Designing a minibinder against a PHLOEM PROTEIN 2-LIKE A9-like protein

The target was PHLOEM PROTEIN 2-LIKE A9-like, a protein from asterid plants, or possibly one domain of it. Its site combined strands with loops rich in tryptophan.

Target sequence: MWTIGGGSNLCHGSRRHIWVGRPDQPAELLQVMWLEVTGSVDNIDTSKTYEFGFKVSMTPDAFGWKDSTVQIMAKFGKRGNYVRRRINLSSIRPEGKVIEILGPLLMAKNQANSPRETLYFGMYEVWSGKWKGGLKIHQAFVRERK

Starting minibinder: MKEYKPNLEIRKNGDEYFLIPFSKEIGSEVLKEKITLKEAKEIARRQLNAFKEMKAKKGVIRFDDEEVIIRYDEESVKIFEKILEE

Co-folded model of the target and the binder:
């Protein structure tokens, strides 16, 4: 499950504004000041190594990404430490091709009894105060690396 | 047409500061970034400049079957102004 910040509400009930991405129903950020896309996966086996990230594309009228550093980050559990990768999305060609952008590799924990944990992950740009747009988000994913 | 008012909070807890996007509406625990006062002031200044330049501008996210309008809440401005006074 994942949501898009700036337009999503994770609360349950009649006031819920949860946007769940689907492979064939991308979310297009026409213009936003704050980028926040979040996801979580319950019951992750922490003895394994994972890739996580987002499938994205840029529209021909994309703007604002040149001067903005996007952070792809994750943590295990509510009190876990973040791992993060900083990237600049302006290198994505505005040809509409879908590409994968990955966060840091989530390395297997070296413990004899590794508990199942919730992985929290996201893609953020909330620091610059810059307007940006023309980003399509097609999928958020977490997958085991074998 | 749906409308959403996100915020970006800089919260003080003792001597520590935390950057928390959408703090009222996200219990996800995904981003709650510990920052210094110096970093908090830099972030606050950038955000205030953005609000001054784009007073009436709205965020827009499009899905297949709807658009979501994002109204960046002026309550966030008060938070940023308070941080700069520290």

All structures and binding effects here were computed, not measured, and may be mistaken. Each design added mutations to the parent, the best binder so far, and was compared with it. Mutations always refer to the binder.

The first design combined L31I, E53S and Y72L. Loop residue L31 had touched target M73 and Y124, helical E53 had no lasting contact, and loop residue Y72 had met target M33, W34 and W131, hydrogen bonding to the M33 backbone. Predicted affinity decreased sharply. The binder moved, I31 lost leucine's backbone hydrogen bond to target Y82, and L72 lost contact altogether. Leucine may have been too short to replace the tyrosine.

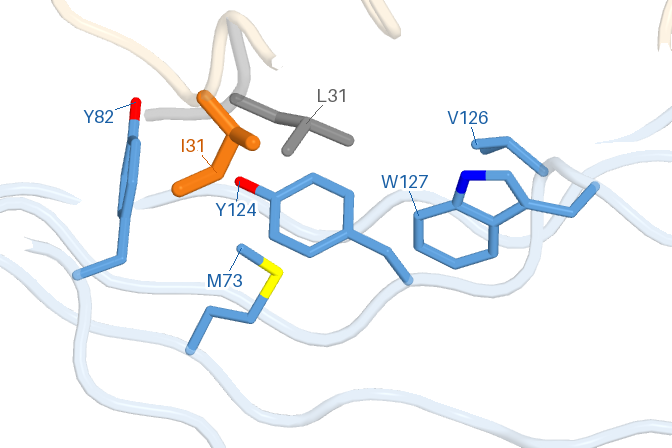
Binder mutation L31I near target M73, Y82 and Y124, with the old side chain gray, the new one orange and target residues blue. In every panel, a dashed line is a polar contact in that particular model; only those that persist from model to model count as bonds in the text.

Next came V60N and D64H. Strand residue V60 had paired with the backbone of target L30 and Q31, while D64 had rested against target Q25. This was a much poorer predicted binder, and no reliable complex emerged. Asparagine favors strands less than valine does and may have unsettled the pairing.

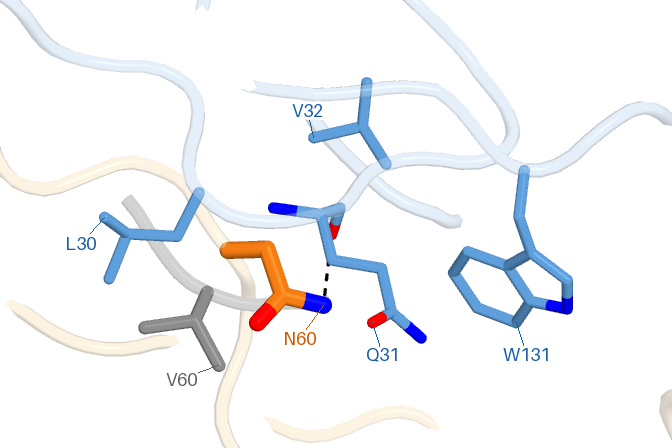
Binder mutation V60N beside target L30, Q31 and V32.

F22L, M54Q and Y72M altered a loop residue against target E36, a helical residue against target W131, and the tyrosine again. The design came out behind in the prediction. In a shifted complex, L22 and Q54 only grazed the target. M72 still reached target M33 and W34 but lost W131 and the hydrogen bond, suggesting that methionine replaced the ring only partly.

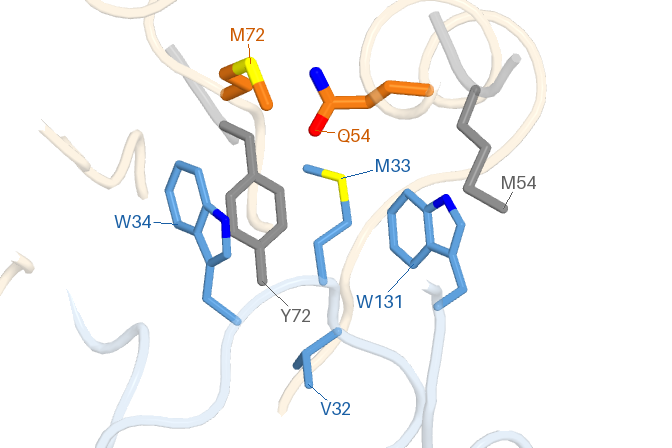
Binder mutations Y72M and M54Q with target M33, W34 and W131.

F22L and M54Q were then joined by V30I, in a loop where valine had touched target T38, Y120 and Y124 and bonded through its backbone to Y82. The set was predicted to be harmless, with no clear gain. I30 kept those contacts and added target F121, while L22 only brushed E36. Small gains and losses may have cancelled.

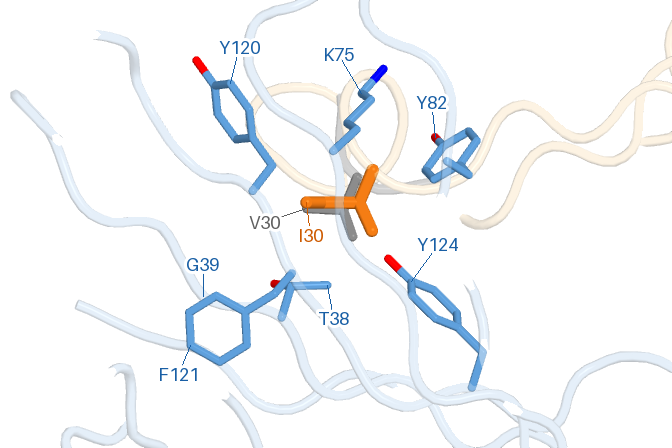
Binder mutation V30I among target T38, Y82, Y120, F121 and Y124.

Another design carried S28I, E29W and Y72R. S28 had skimmed target Y120, the E29 backbone had bonded to target K75, and Y72 had lain against the target's tryptophans. The combination was computed to be unfavorable. The binder shifted, W29 made only glancing contacts, and I28 and R72 made none that lasted. Charged arginine probably suited the tyrosine's largely nonpolar patch poorly.

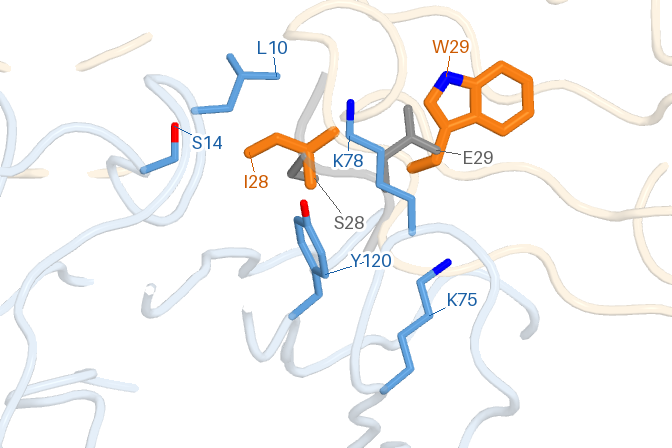
Binder mutations E29W and S28I near target K75 and Y120.

V30L, K57V and E66Y changed the valine beside the target's tyrosines, a loop lysine against target W131, and a strand glutamate without steady contact. Predicted affinity decreased greatly, and the binder could not be placed with confidence. No contacts were therefore available to identify a cause.

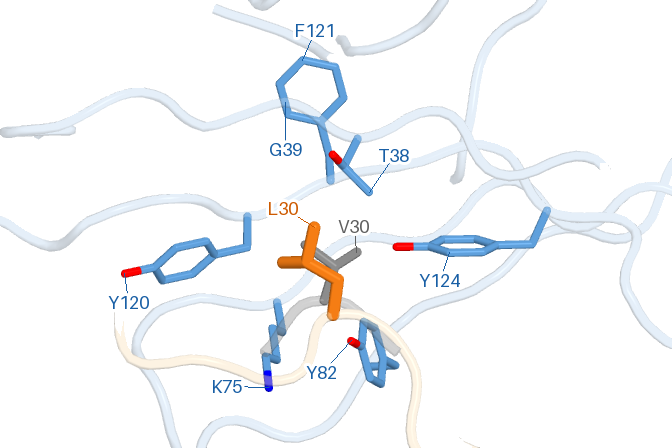
Binder mutation V30L with target T38, Y82, Y120 and Y124.

E25D shortened a loop residue that had grazed target C11, and F63M replaced a strand ring lying on target W19 and A27. Predicted affinity was essentially unchanged. With the binder repositioned, D25 had no steady partner and M63 touched target I4 and A27. A flexible hydrophobic side chain could apparently stand in for the ring.

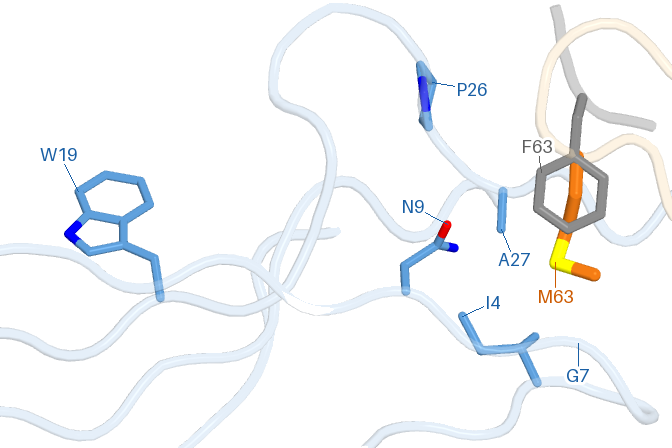
Binder mutation F63M near target I4, W19 and A27.

V30I returned with V68I and Y72A. V30 had sat by the target's tyrosines and Y72 by its tryptophans, while strand residue V68 had no regular partner. The design came out far behind in the prediction. The binder moved, bringing I30 to target Y82 and R84, and A72 touched nothing steadily. Losing the tyrosine was a plausible cause, since V30I had been tolerated earlier.

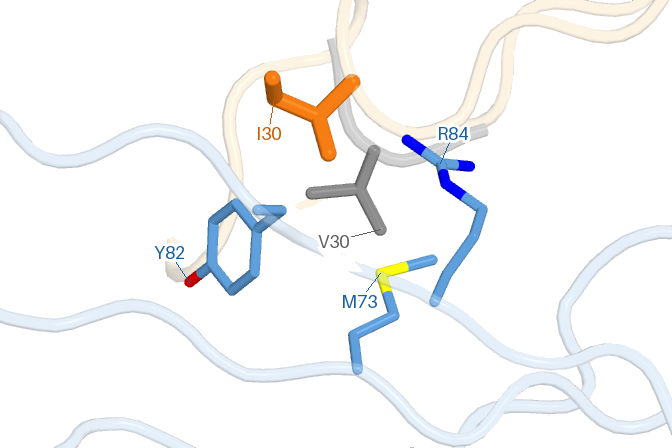
Binder mutation V30I with target M73, Y82 and R84, the old binder overlaid on the new pose.

V30I and M54Q were then tested as a pair, replacing the residues against target Y124 and W131, respectively. This was a better predicted binder and became the parent. The I30 backbone bonded to target K75 as well as Y82. Q54 had no lasting contact, but the backbone of binder A50 gained a hydrogen bond to target W131. These bonds may have helped, though neither mutation could be credited alone. The same pair with F22L had been neutral, suggesting that F22L carried a cost.

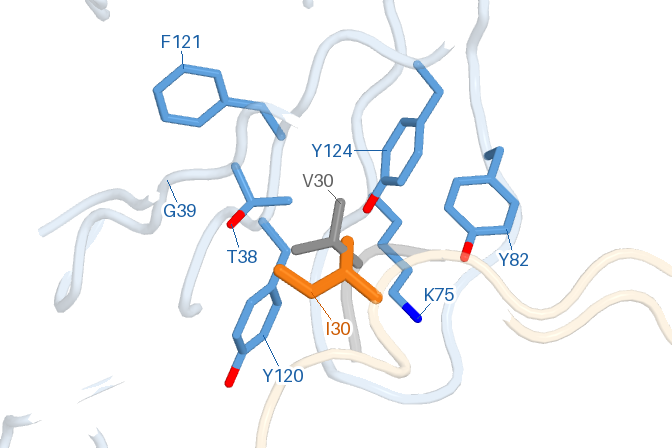
Binder mutation V30I near target K75, Y82 and Y120.

Y4P, A56I and K58P were added to this parent. Y4 had brushed target G7 and N9, helical A56 had no steady contact, and the K58 backbone had bonded to target Q31. Predicted affinity increased, and this design became the parent. P58 kept the bond, while P4 and I56 had no lasting partners. The binder settled differently, with its P21 gaining target W34 and W127 and its S23 bonding to target E36. The prolines may have stiffened their loops, but the mutated residues' own contacts did not explain the gain.

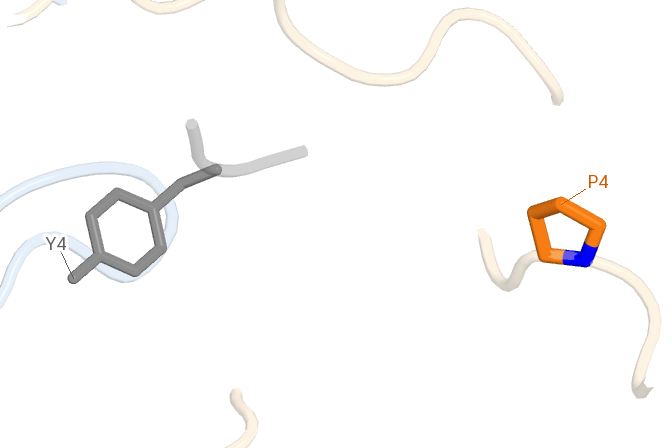
Binder mutation Y4P, with the old binder overlaid on the new pose and no target residue close enough to draw.

E25L and E33K followed. In the new parent, E25 touched target E36 and T38, while strand residue E33 lay on target W127, hydrogen bonded to Q71 and formed a salt bridge with R86. The pair was predicted to be very harmful. L25 retained only T38, and K33 only W127. Placing a positive charge near the target's arginine probably accounted for much of the loss.

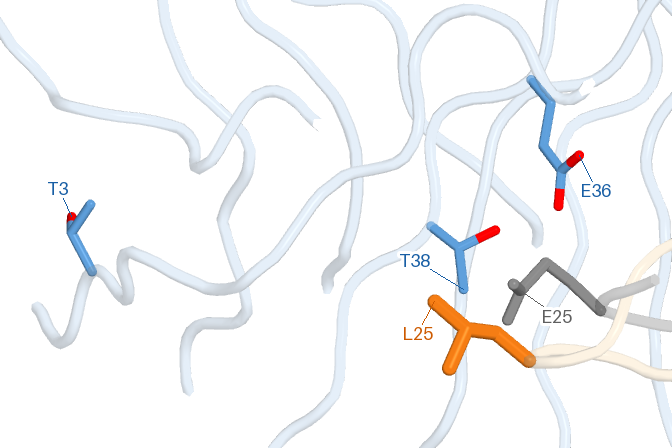
Binder mutation E25L beside target T3, E36 and T38.

I26M and F51L changed a loop residue against target Y82 and Y124 and a helical ring against target M33. The result was a poorer predicted binder. In an altered pose, M26 reached target M73, K75, F121 and Y124, but L51 scarcely met M33 and binder A50 lost its bond to target W131. The loop's new contacts apparently could not offset a looser helix.

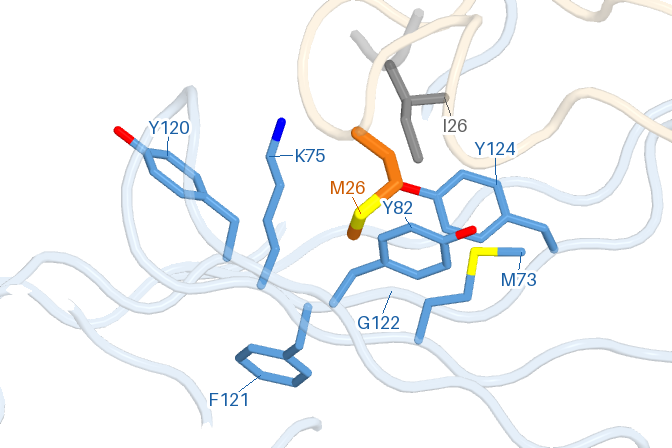
Binder mutation I26M among target M73, K75, F121 and Y124.

The next design combined I30F, L31I and E81F. I30 had touched target Y82 and bonded to R84, L31 had lain across target Y124, V126 and W127, and helical E81 had no steady contact. It was computed to be strongly unfavorable and yielded no trustworthy complex. Extra bulk and altered branching may have disrupted the loop's fit.

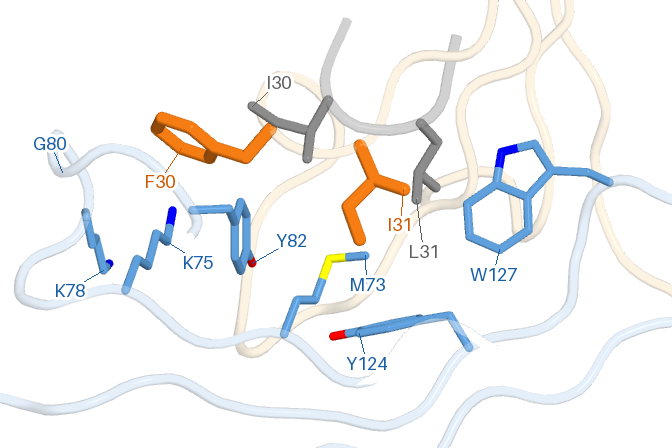
Binder mutations L31I and I30F near target Y82, Y124 and W127.

L19F, Q47R and K57R enlarged a strand residue on target W127, a helical residue bonded backbone to backbone with target G129, and a lysine now beside target Q31. Predicted affinity decreased steeply. Each new side chain found additional partners, including target V126 for F19, W34 for R47 and W131 for R57. However, the binder moved and the G129 bond disappeared, so the added bulk may have displaced a better arrangement.

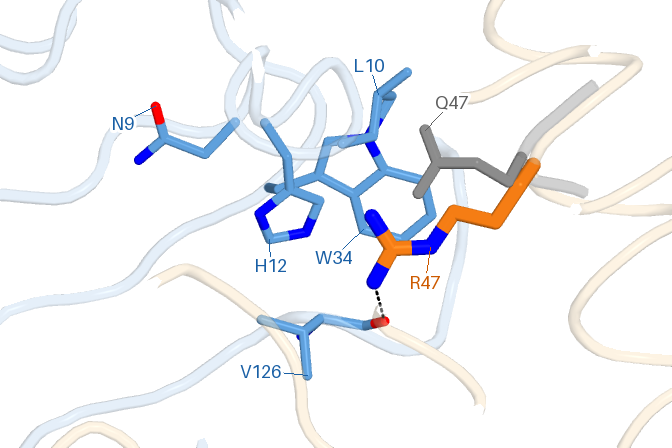
Binder mutation Q47R near target W34 and V126, the old binder overlaid on the new pose.

K57R was also paired with Y72A. K57 had touched target Q31, and Y72 had spanned target V32, M33, W34 and W131. This design came out far behind in the prediction. R57 only skimmed W131, A72 lost contact, and the shifted binder put its R46 near the like-charged target K130. Every replacement of Y72 had accompanied a predicted loss, pointing to its importance, although none was tested alone.

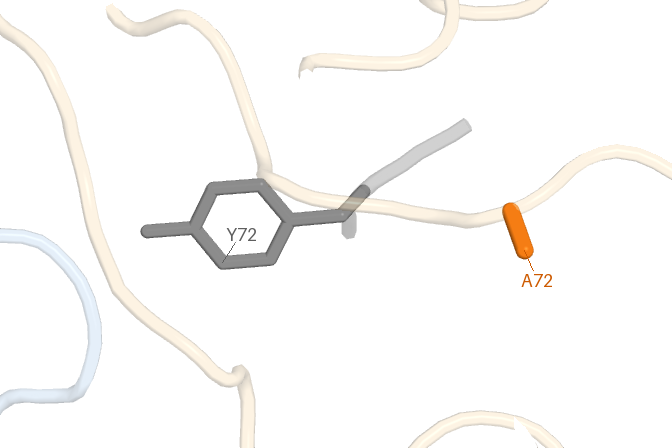
Binder mutation Y72A, with the old binder overlaid on the new pose and no target residue near enough to show.

L31V and D64Y replaced the leucine whose backbone bonded to target W127 and the aspartate that hydrogen bonded to target Q25. Together they were predicted to be very harmful. V31 moved to target M73, Y82 and R84, and Y64 touched Q25 without the bond. Like isoleucine, valine branches next to the backbone, which may have suited position 31 poorly.

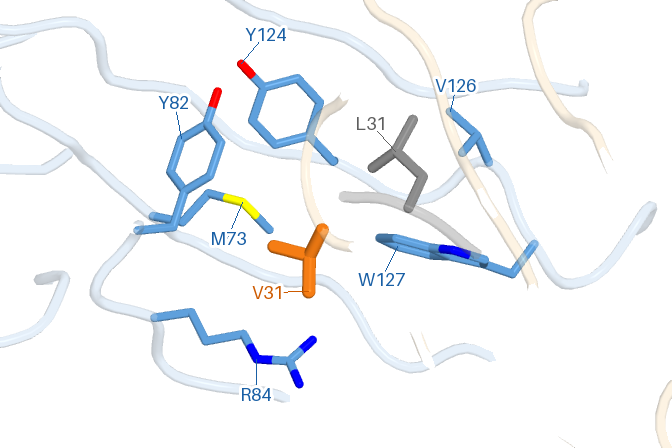
Binder mutation L31V with target M73, Y82, R84 and W127.

R62E and F63L altered neighboring strand residues. R62 had formed both backbone pairing and a salt bridge with target E28, and F63 had touched target L10 and A27. This was a far poorer predicted binder. The binder shifted and both positions lost contact, plausibly because E62 repelled target E28 and pulled the strands apart.

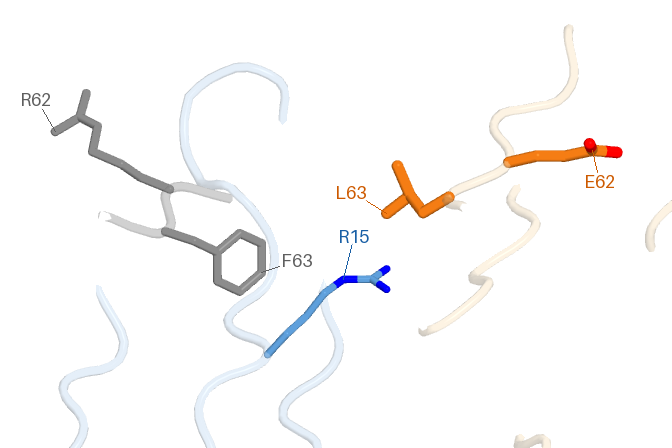
Binder mutations F63L and R62E with target R15, the old binder overlaid on the new pose.

P58R, F63I and D64A changed the residues meeting target Q31, A27 and Q25, respectively. The set was computed to be highly unfavorable. R58 and I63 preserved their predecessors' contacts, but A64 lost the Q25 hydrogen bond, and binder A50 and E53 lost their bonds to target W131. A more flexible loop at position 58 may have loosened the adjoining helix.

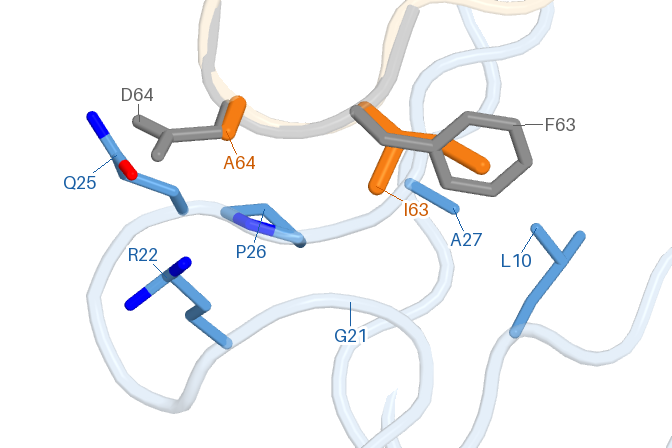
Binder mutations F63I and D64A near target L10, Q25 and A27.

L19S and A50P replaced the leucine on target W127 and the helical alanine that touched target M33 and bonded to W131. Predicted affinity decreased drastically, leaving no dependable model of the complex. Serine offers little hydrophobic surface and proline tends to break helices, so either could have been responsible.

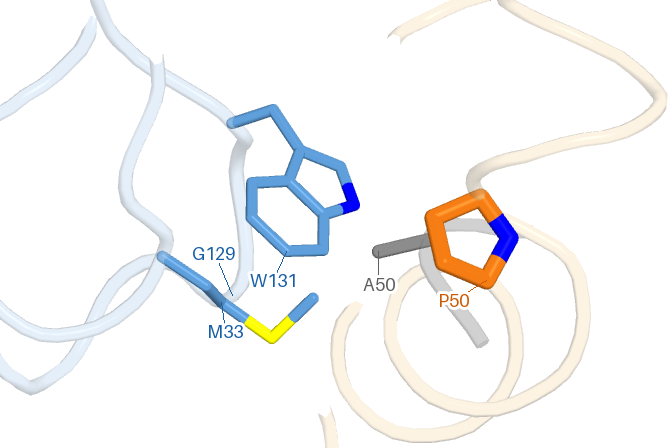
Binder mutation A50P beside target M33, G129 and W131.

The best design overall carried Y4P, V30I, M54Q, A56I and K58P. It was a far better predicted binder than the start, with a confidently modelled interface.

Final minibinder: MKEPKPNLEIRKNGDEYFLIPFSKEIGSEILKEKITLKEAKEIARRQLNAFKEQKIKPGVIRFDDEEVIIRYDEESVKIFEKILEE

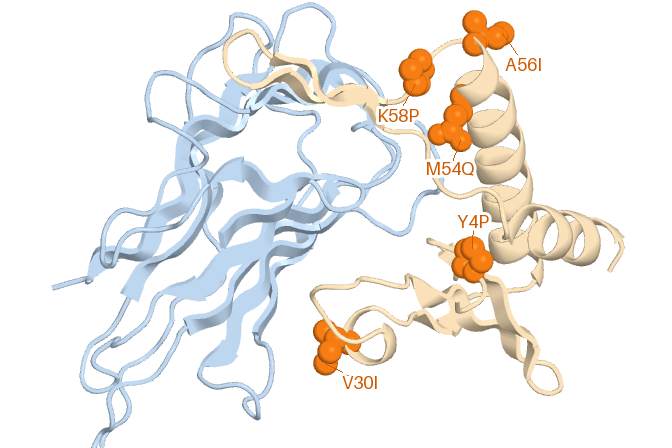
The whole final complex, with the target pale blue, the binder pale orange and the side chains that differ from the start as orange spheres.

The predictions favored a binder that paired a strand with the target and covered its tryptophans, though most evidence came from combined mutations. On that strand, they favored valine at 60 against target L30 and Q31, arginine at 62 opposite target E28, and a hydrophobic residue at 63, followed by an aspartate bonding to target Q25. Around target M33, W34 and W131, they favored tyrosine at 72, a small helix-compatible residue at 50 and phenylalanine at 51. Around target Y82, Y124 and W127, they favored leucines at 19 and 31, isoleucines at 26 and 30, and an acidic residue at 33 facing target R86.

The predictions argued against reversing the charge at 33 or 62, replacing Y72, branching next to the backbone at 31, or putting proline at 50. Prolines at loop positions 4 and 58 belonged to the favored design, whereas larger side chains that merely added contacts brought no dependable predicted gain.